# Fitting a minibinder to an F420-dependent oxidoreductase

The binder covers a surface of helices, loops and a little strand, where nonpolar side chains lie among charged groups and hydroxyls. This surface belongs to the target, a TIGR03667 family PPOX class F420-dependent oxidoreductase from Mycobacteriaceae. All structures here are computer models, and all effects on binding are predicted from them rather than measured.

Target sequence: MNATEGELDFRGLAGQVTEIPFNADDLSREITKKLTHTRYAWLTTVASTGIPAPALMWFYFDGATFTVYSPPRAGRVTHVFEHPEVSLHLESDGGGRGIVVVGGKAVVTAEAVDPRDDKMFWAKYHLEADLLGLGEAISSYSVRITITPTTLATTLPT

Starting 64-residue minibinder: MNIPLYIIVKLLFQSAKSAEEFEEMFKEFLSDDGNSDLSEEKRNEAREFFKELYEIFKKKEAAQ

A model of the two together, with the target as the first chain:
């Protein structure tokens, strides 16, 4: 019997979240598809003041870790050096379903990189980059942030 | 708080295509809302790293 029993049917659909450790080897098909096919995620980093700073990012999930690219000037890069615990969440389906929230630890590159050299990341985004006219400007997103997930909160089947 | 400011300024240096762009990116770093809580001591430290790398960049450009 799933979470549709009794009093939770209409409110439970929107509010019923399963919180578990992130185990890449045990992700359901639904969660894997969501993480692989969704194009944008909100990455939240925490300033030294404790203030959370969400930003909408391109991301790539390789089945184990998440990769995003950022300009080095952005506060999110500074935040990760001091406070590597981050949250990454996807937008819902608009009705409070399809929720995926990932907690994890972030590491930034010590050397500048070019996102276009990341074959799998660029395979996901090169067409969108062309449509947006980004061209050479994407080279300014030279900080790779790698997120190792530790927690998962979701309304999708686990 | 041990923010590795040299690494951040080095990343700006490595990402810039000209000394002018490097300087602009550094100004943007200092003015970024997410960096608004950096102390003046930390900002001065970053400025010193910037000055060193800016001269290196200018020398590279002059040698071309």

Each variant makes a substitution in the binder and is compared with the baseline, the best design so far.

## 1. K17→R

Binder loop residue K17 forms a salt bridge with target E136 and a hydrogen bond with target S139. What happens with arginine?

Result: The variant scores about level with the baseline and is not kept. R17 only grazes target E136, suggesting that lysine's particular bonds are dispensable.

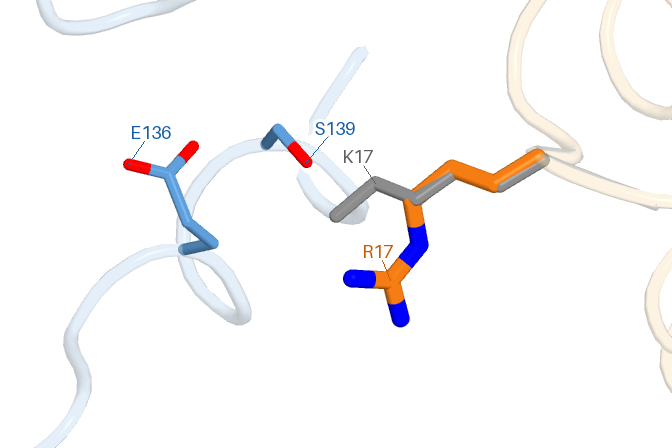
K17→R beside target E136 and S139, with the old side chain gray, the new one orange and target residues blue. These views use one predicted model apiece and draw its polar contacts as dashes; only those that persist from model to model count as bonds in the text.

## 2. L11→M

L11, in the binder's first helix, rests against target P72, E111, A112 and V143. How does methionine compare?

Result: Computed binding goes down, so leucine stays. M11 reaches the same residues, and binder I7 gains contact with target A110. The contacts do not explain the decline, though holding a more flexible side chain still may be costly.

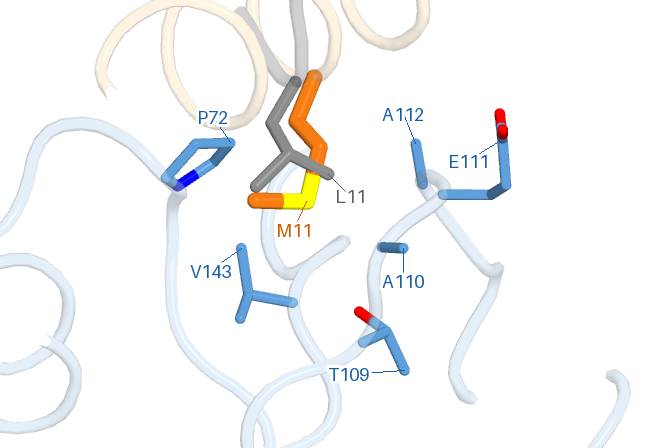
L11→M among target P72, E111, A112 and V143.

## 3. F29→E

F29, in the binder's second helix, lies against target R73. What does a negatively charged glutamate do beside this arginine?

Result: The variant scores far below the baseline and cannot be placed reliably on the target. Opposite charge apparently cannot replace the aromatic ring, which may support both the arginine and the binder's fold.

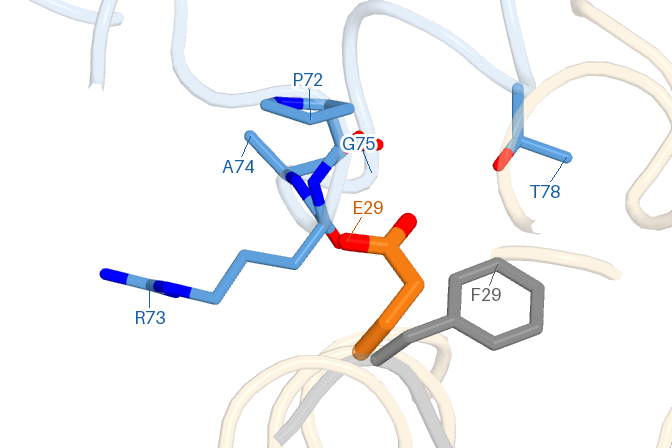
F29→E laid onto the earlier design's pose, near target P72, R73, A74, G75 and T78.

## 4. D32→Y

Binder loop residue D32 touches target A74 and hydrogen-bonds to the backbone of target G75. How does tyrosine fare here?

Result: The substitution is predicted to impair binding severely, and the binder's placement becomes uncertain. A short carboxylate is well suited to accepting a backbone hydrogen bond, which a bulky ring probably cannot reproduce.

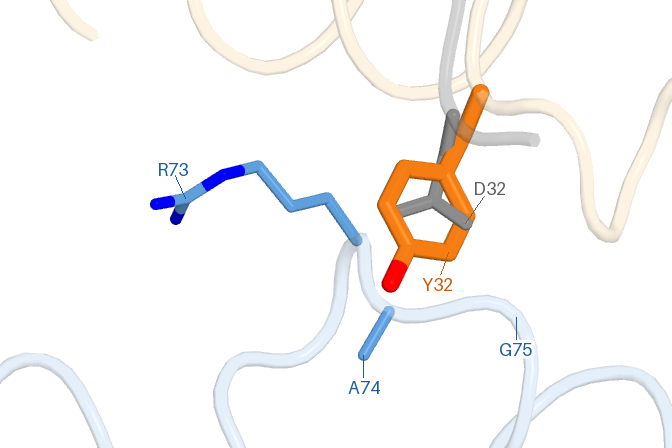
D32→Y beside target R73, A74 and G75.

## 5. D32→L

Leucine is closer to aspartate in shape, but nonpolar. What if it takes binder D32's place against target A74 and G75?

Result: Computed binding drops sharply, again without a dependable pose, and D32 remains. Both replacements point to a need for aspartate's polar chemistry, beyond its size.

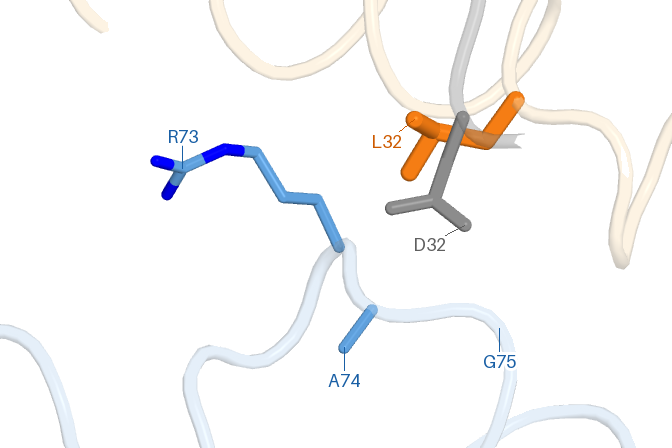
D32→L beside target R73, A74 and G75.

## 6. F29→M

Methionine offers a flexible nonpolar chain where binder F29 lays a ring on target R73. What follows from that exchange?

Result: This variant is expected to be a much weaker binder, and no trustworthy arrangement emerges. With glutamate and methionine both rejected, the ring's flat shape or bulk seems to matter.

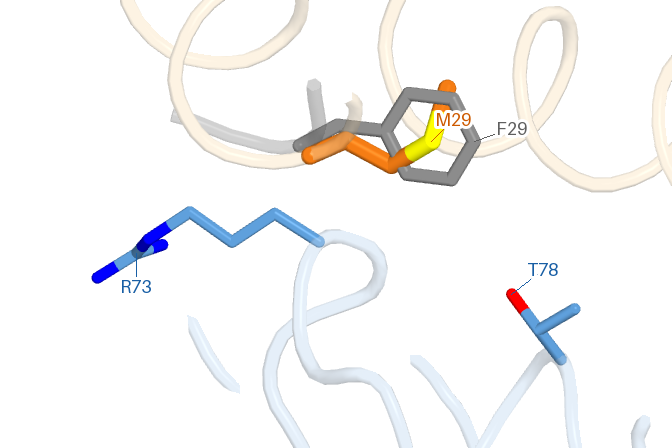
F29→M near target R73 and T78.

## 7. L11→N

Binder L11 occupies the patch formed by target P72, E111, A112 and V143. How does polar asparagine fare there?

Result: The modelled interface deteriorates greatly. N11 still touches target P72 and A112 and hydrogen-bonds to the side chain and backbone of S142, but leaves E111 and V143. Contacts elsewhere also shift. The new bonds probably cannot repay the loss of leucine's nonpolar fit.

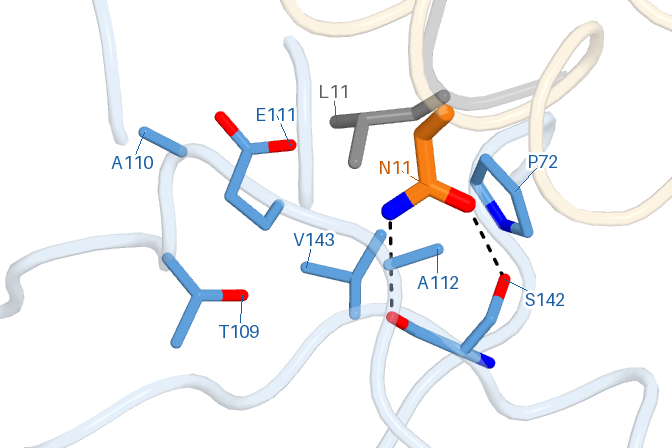
N11 replacing binder L11 among target P72, E111, A112, S142 and V143.

## 8. I3→L

Early in the binder's first helix, I3 touches target T78 and E82. Does its isomer leucine make a difference?

Result: The modelled interface improves, and this variant becomes the baseline. L3 has no lasting target contact, but binder I7 now meets target F81, and binder K42 forms a salt bridge with target E82. The benefit may be indirect, through a small adjustment in how the binder sits.

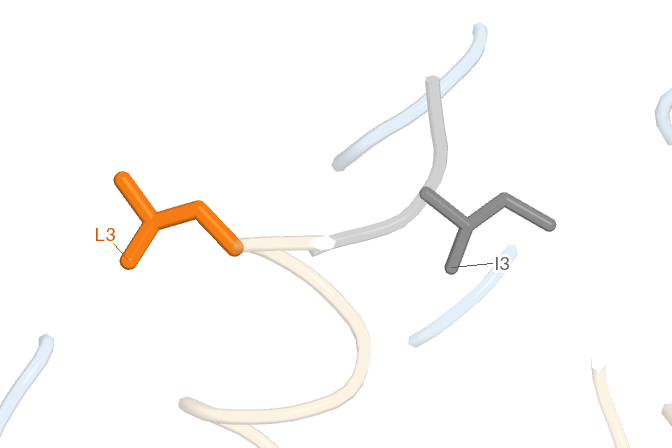
I3→L with the old binder laid onto the new pose and no target residue close enough to draw.

## 9. K17→I

In this baseline, binder K17 hydrogen-bonds to target S139. What does branched, nonpolar isoleucine do in this loop?

Result: Computed binding falls steeply. I17 makes no stable target contact, and binder L11 loses target V143. Since arginine is tolerated without the hydrogen bond, a flexible, positive side chain near target E136 may be what counts.

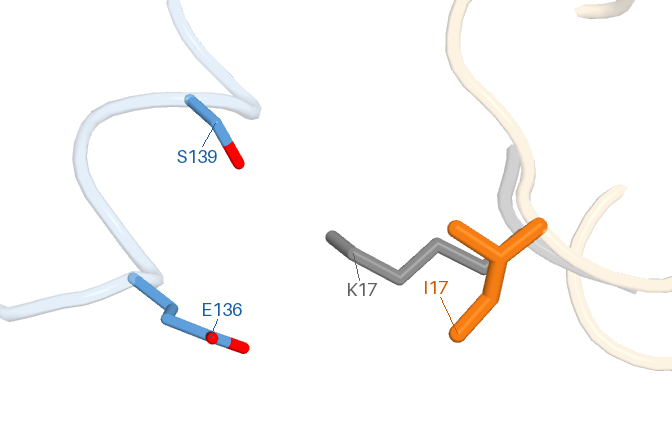
K17→I near target E136 and S139.

## 10. S15→E

S15, in the binder's first helix, hydrogen-bonds to target S142. What is the effect of a longer, charged glutamate?

Result: The variant scores far below the baseline. E15 keeps a bond to target S142 and touches S140, but binder K10, L11 and L12 lose contacts with target A110, V143 and R73, respectively. Accommodating glutamate probably displaces the helix.

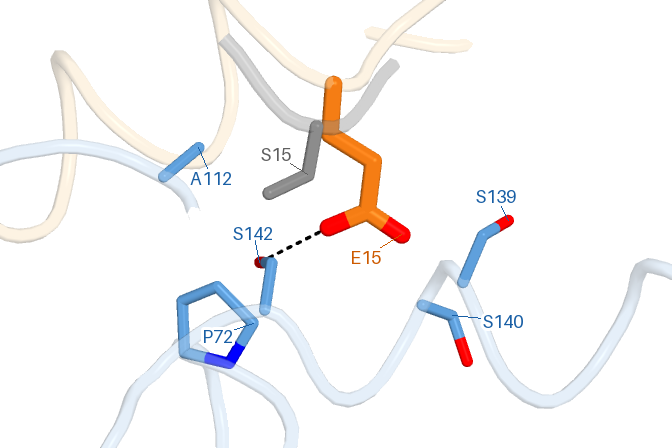
S15→E among target P72, A112, S139, S140 and S142.

## 11. L12→S

On the same helix, binder L12 sits against target P72 and R73. How does small, polar serine compare?

Result: A far weaker binder is expected, with no reliable bound position. Serine likely offers too little nonpolar surface to cover the proline ring.

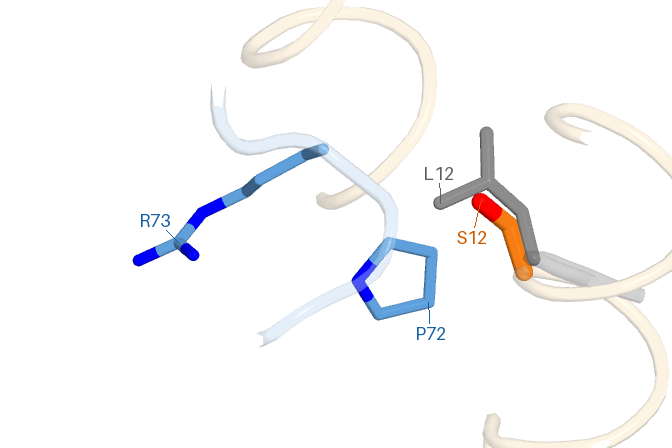
L12→S beside target P72 and R73.

## 12. S15→T

Binder S15 bonds to target S142 through its hydroxyl. What happens with threonine, which adds a methyl group?

Result: The substitution is predicted to improve binding and joins L3 in the baseline. T15 retains the hydrogen bond while nestling against target S140 and S142. It seems to fill spare room without the disruption seen with glutamate.

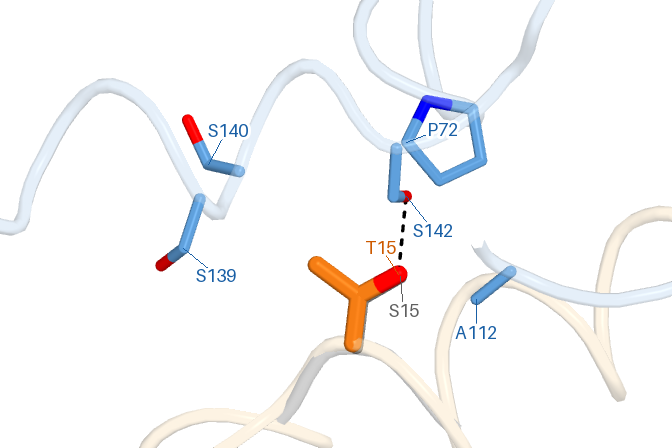
S15→T among target P72, A112, S139, S140 and S142.

## 13. K17→R

Binder K17 still hydrogen-bonds to target S139. How does arginine fare now that the binder carries L3 and T15?

Result: Computed binding is essentially unchanged, and lysine stays. R17 again just brushes target E136, consistent with charge mattering more than a specific bond.

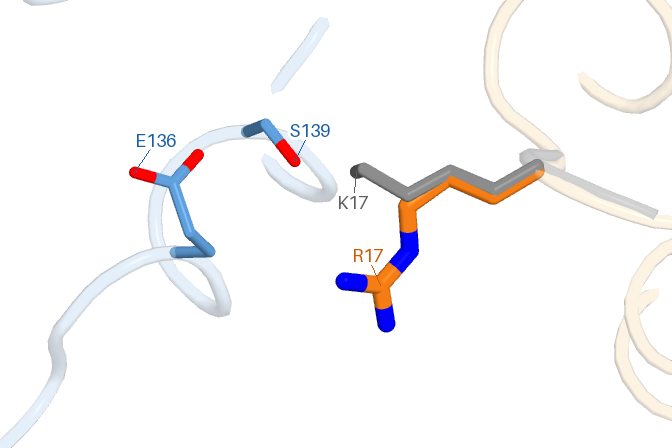
K17→R near target E136 and S139.

## 14. D37→H

Binder loop residue D37 hydrogen-bonds to the side chain and backbone of target S48 and touches target T49. What does histidine change?

Result: Computed binding goes up, and H37 enters the baseline. It gives up target S48, lies against target A47, T49 and E82, and hydrogen-bonds to E82, which loses its salt bridge with binder K42. The ring's broader packing and the removal of negative charge near a glutamate plausibly outweigh the losses.

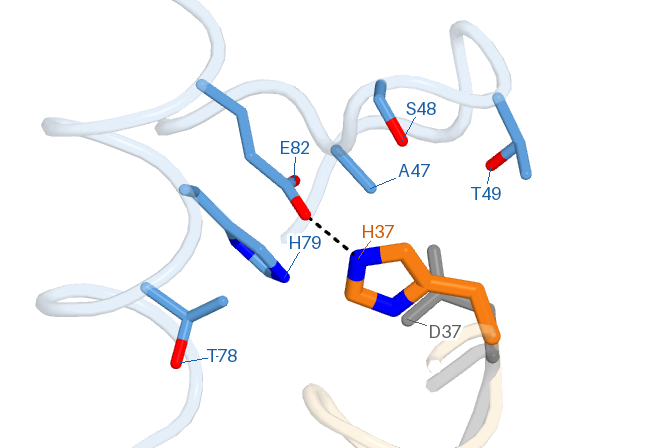
D37→H among target A47, S48, T49 and E82.

## 15. L38→H

The neighboring binder residue, L38, only skims target T78 and E82. How does histidine fare at this position?

Result: The modelled interface deteriorates badly. H38 is just as peripheral, while binder L11, D32 and N35 lose contacts with target V143, A74 and the R73 backbone, respectively. Leucine may hold the binder's loop in shape from within.

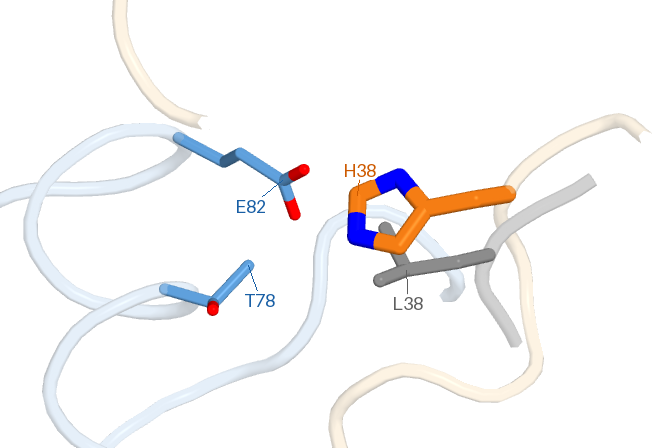
L38→H near target T78 and E82.

## 16. S36→A

S36, in the same binder loop, has no persistent target contact. Does removing its hydroxyl matter?

Result: The variant scores about the same as the baseline and is not adopted. A36 also stays clear of the target, so the hydroxyl appears to contribute little.

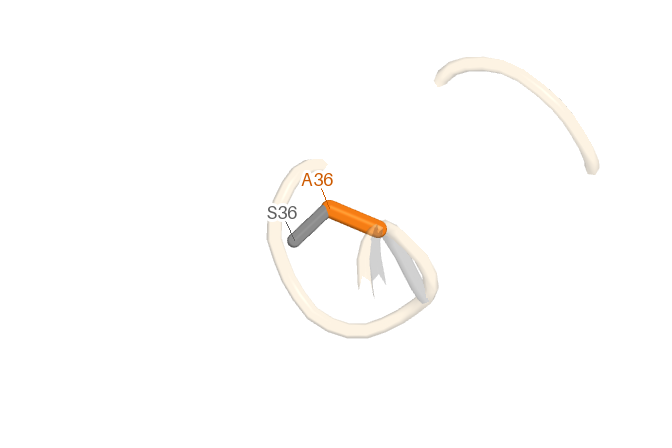
S36→A, with no target residue close enough to draw.

## 17. L12→V

Binder L12 touches target P72 and R73. What happens with valine, a shorter nonpolar side chain?

Result: Predicted binding holds about steady, and leucine is retained. V12 keeps target P72 but not R73, binder M25 gains contact with P72, and binder I8 loses target V77. Together with the serine variant, this suggests that nonpolar cover for the proline matters more than reach.

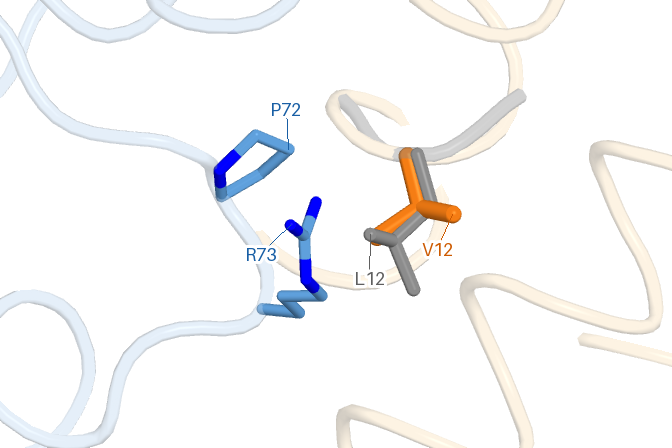
L12→V beside target P72 and R73.

## What this target wants from a binder

The best design carries I3→L + S15→T + D37→H. It scores far above the start, and its interface is predicted with confidence.

Final sequence: MNLPLYIIVKLLFQTAKSAEEFEEMFKEFLSDDGNSHLSEEKRNEAREFFKELYEIFKKKEAAQ

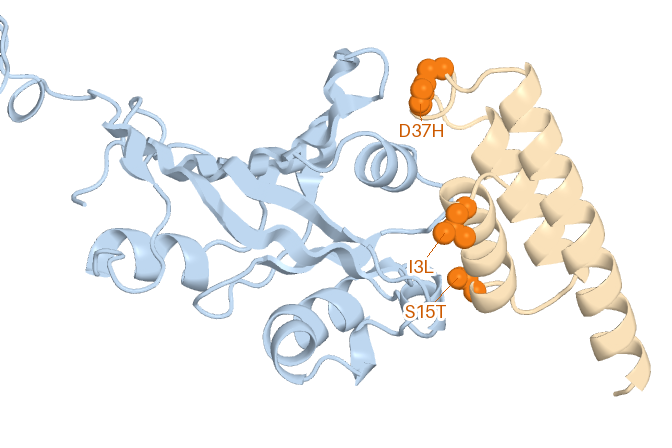
The final complex, with the target pale blue, the binder pale orange and the side chains of I3→L + S15→T + D37→H as orange spheres.

The predictions favor nonpolar packing around target P72 and R73. On the binder, that means leucine at 11, leucine or valine at 12, and phenylalanine at 29. Around these, they favor aspartate at 32 for the target's G75 backbone, threonine at 15 for target S140 and S142, histidine at 37 for target E82, and lysine or arginine at 17. Leucines at binder positions 3 and 38 are preferred despite little direct contact.

Other modelled contacts are untested by substitution. Binder P4, I7 and I8 cover target F81, binder K10 and Q14 engage target E111, binder E28 pairs with target R73, and binder G34 and N35 hydrogen-bond to target H79 and T78, respectively.

The predictions disfavor polar replacements at binder positions 11, 12, 29 and 38, methionine at 11 or 29, tyrosine or leucine at 32, glutamate at 15 and isoleucine at 17.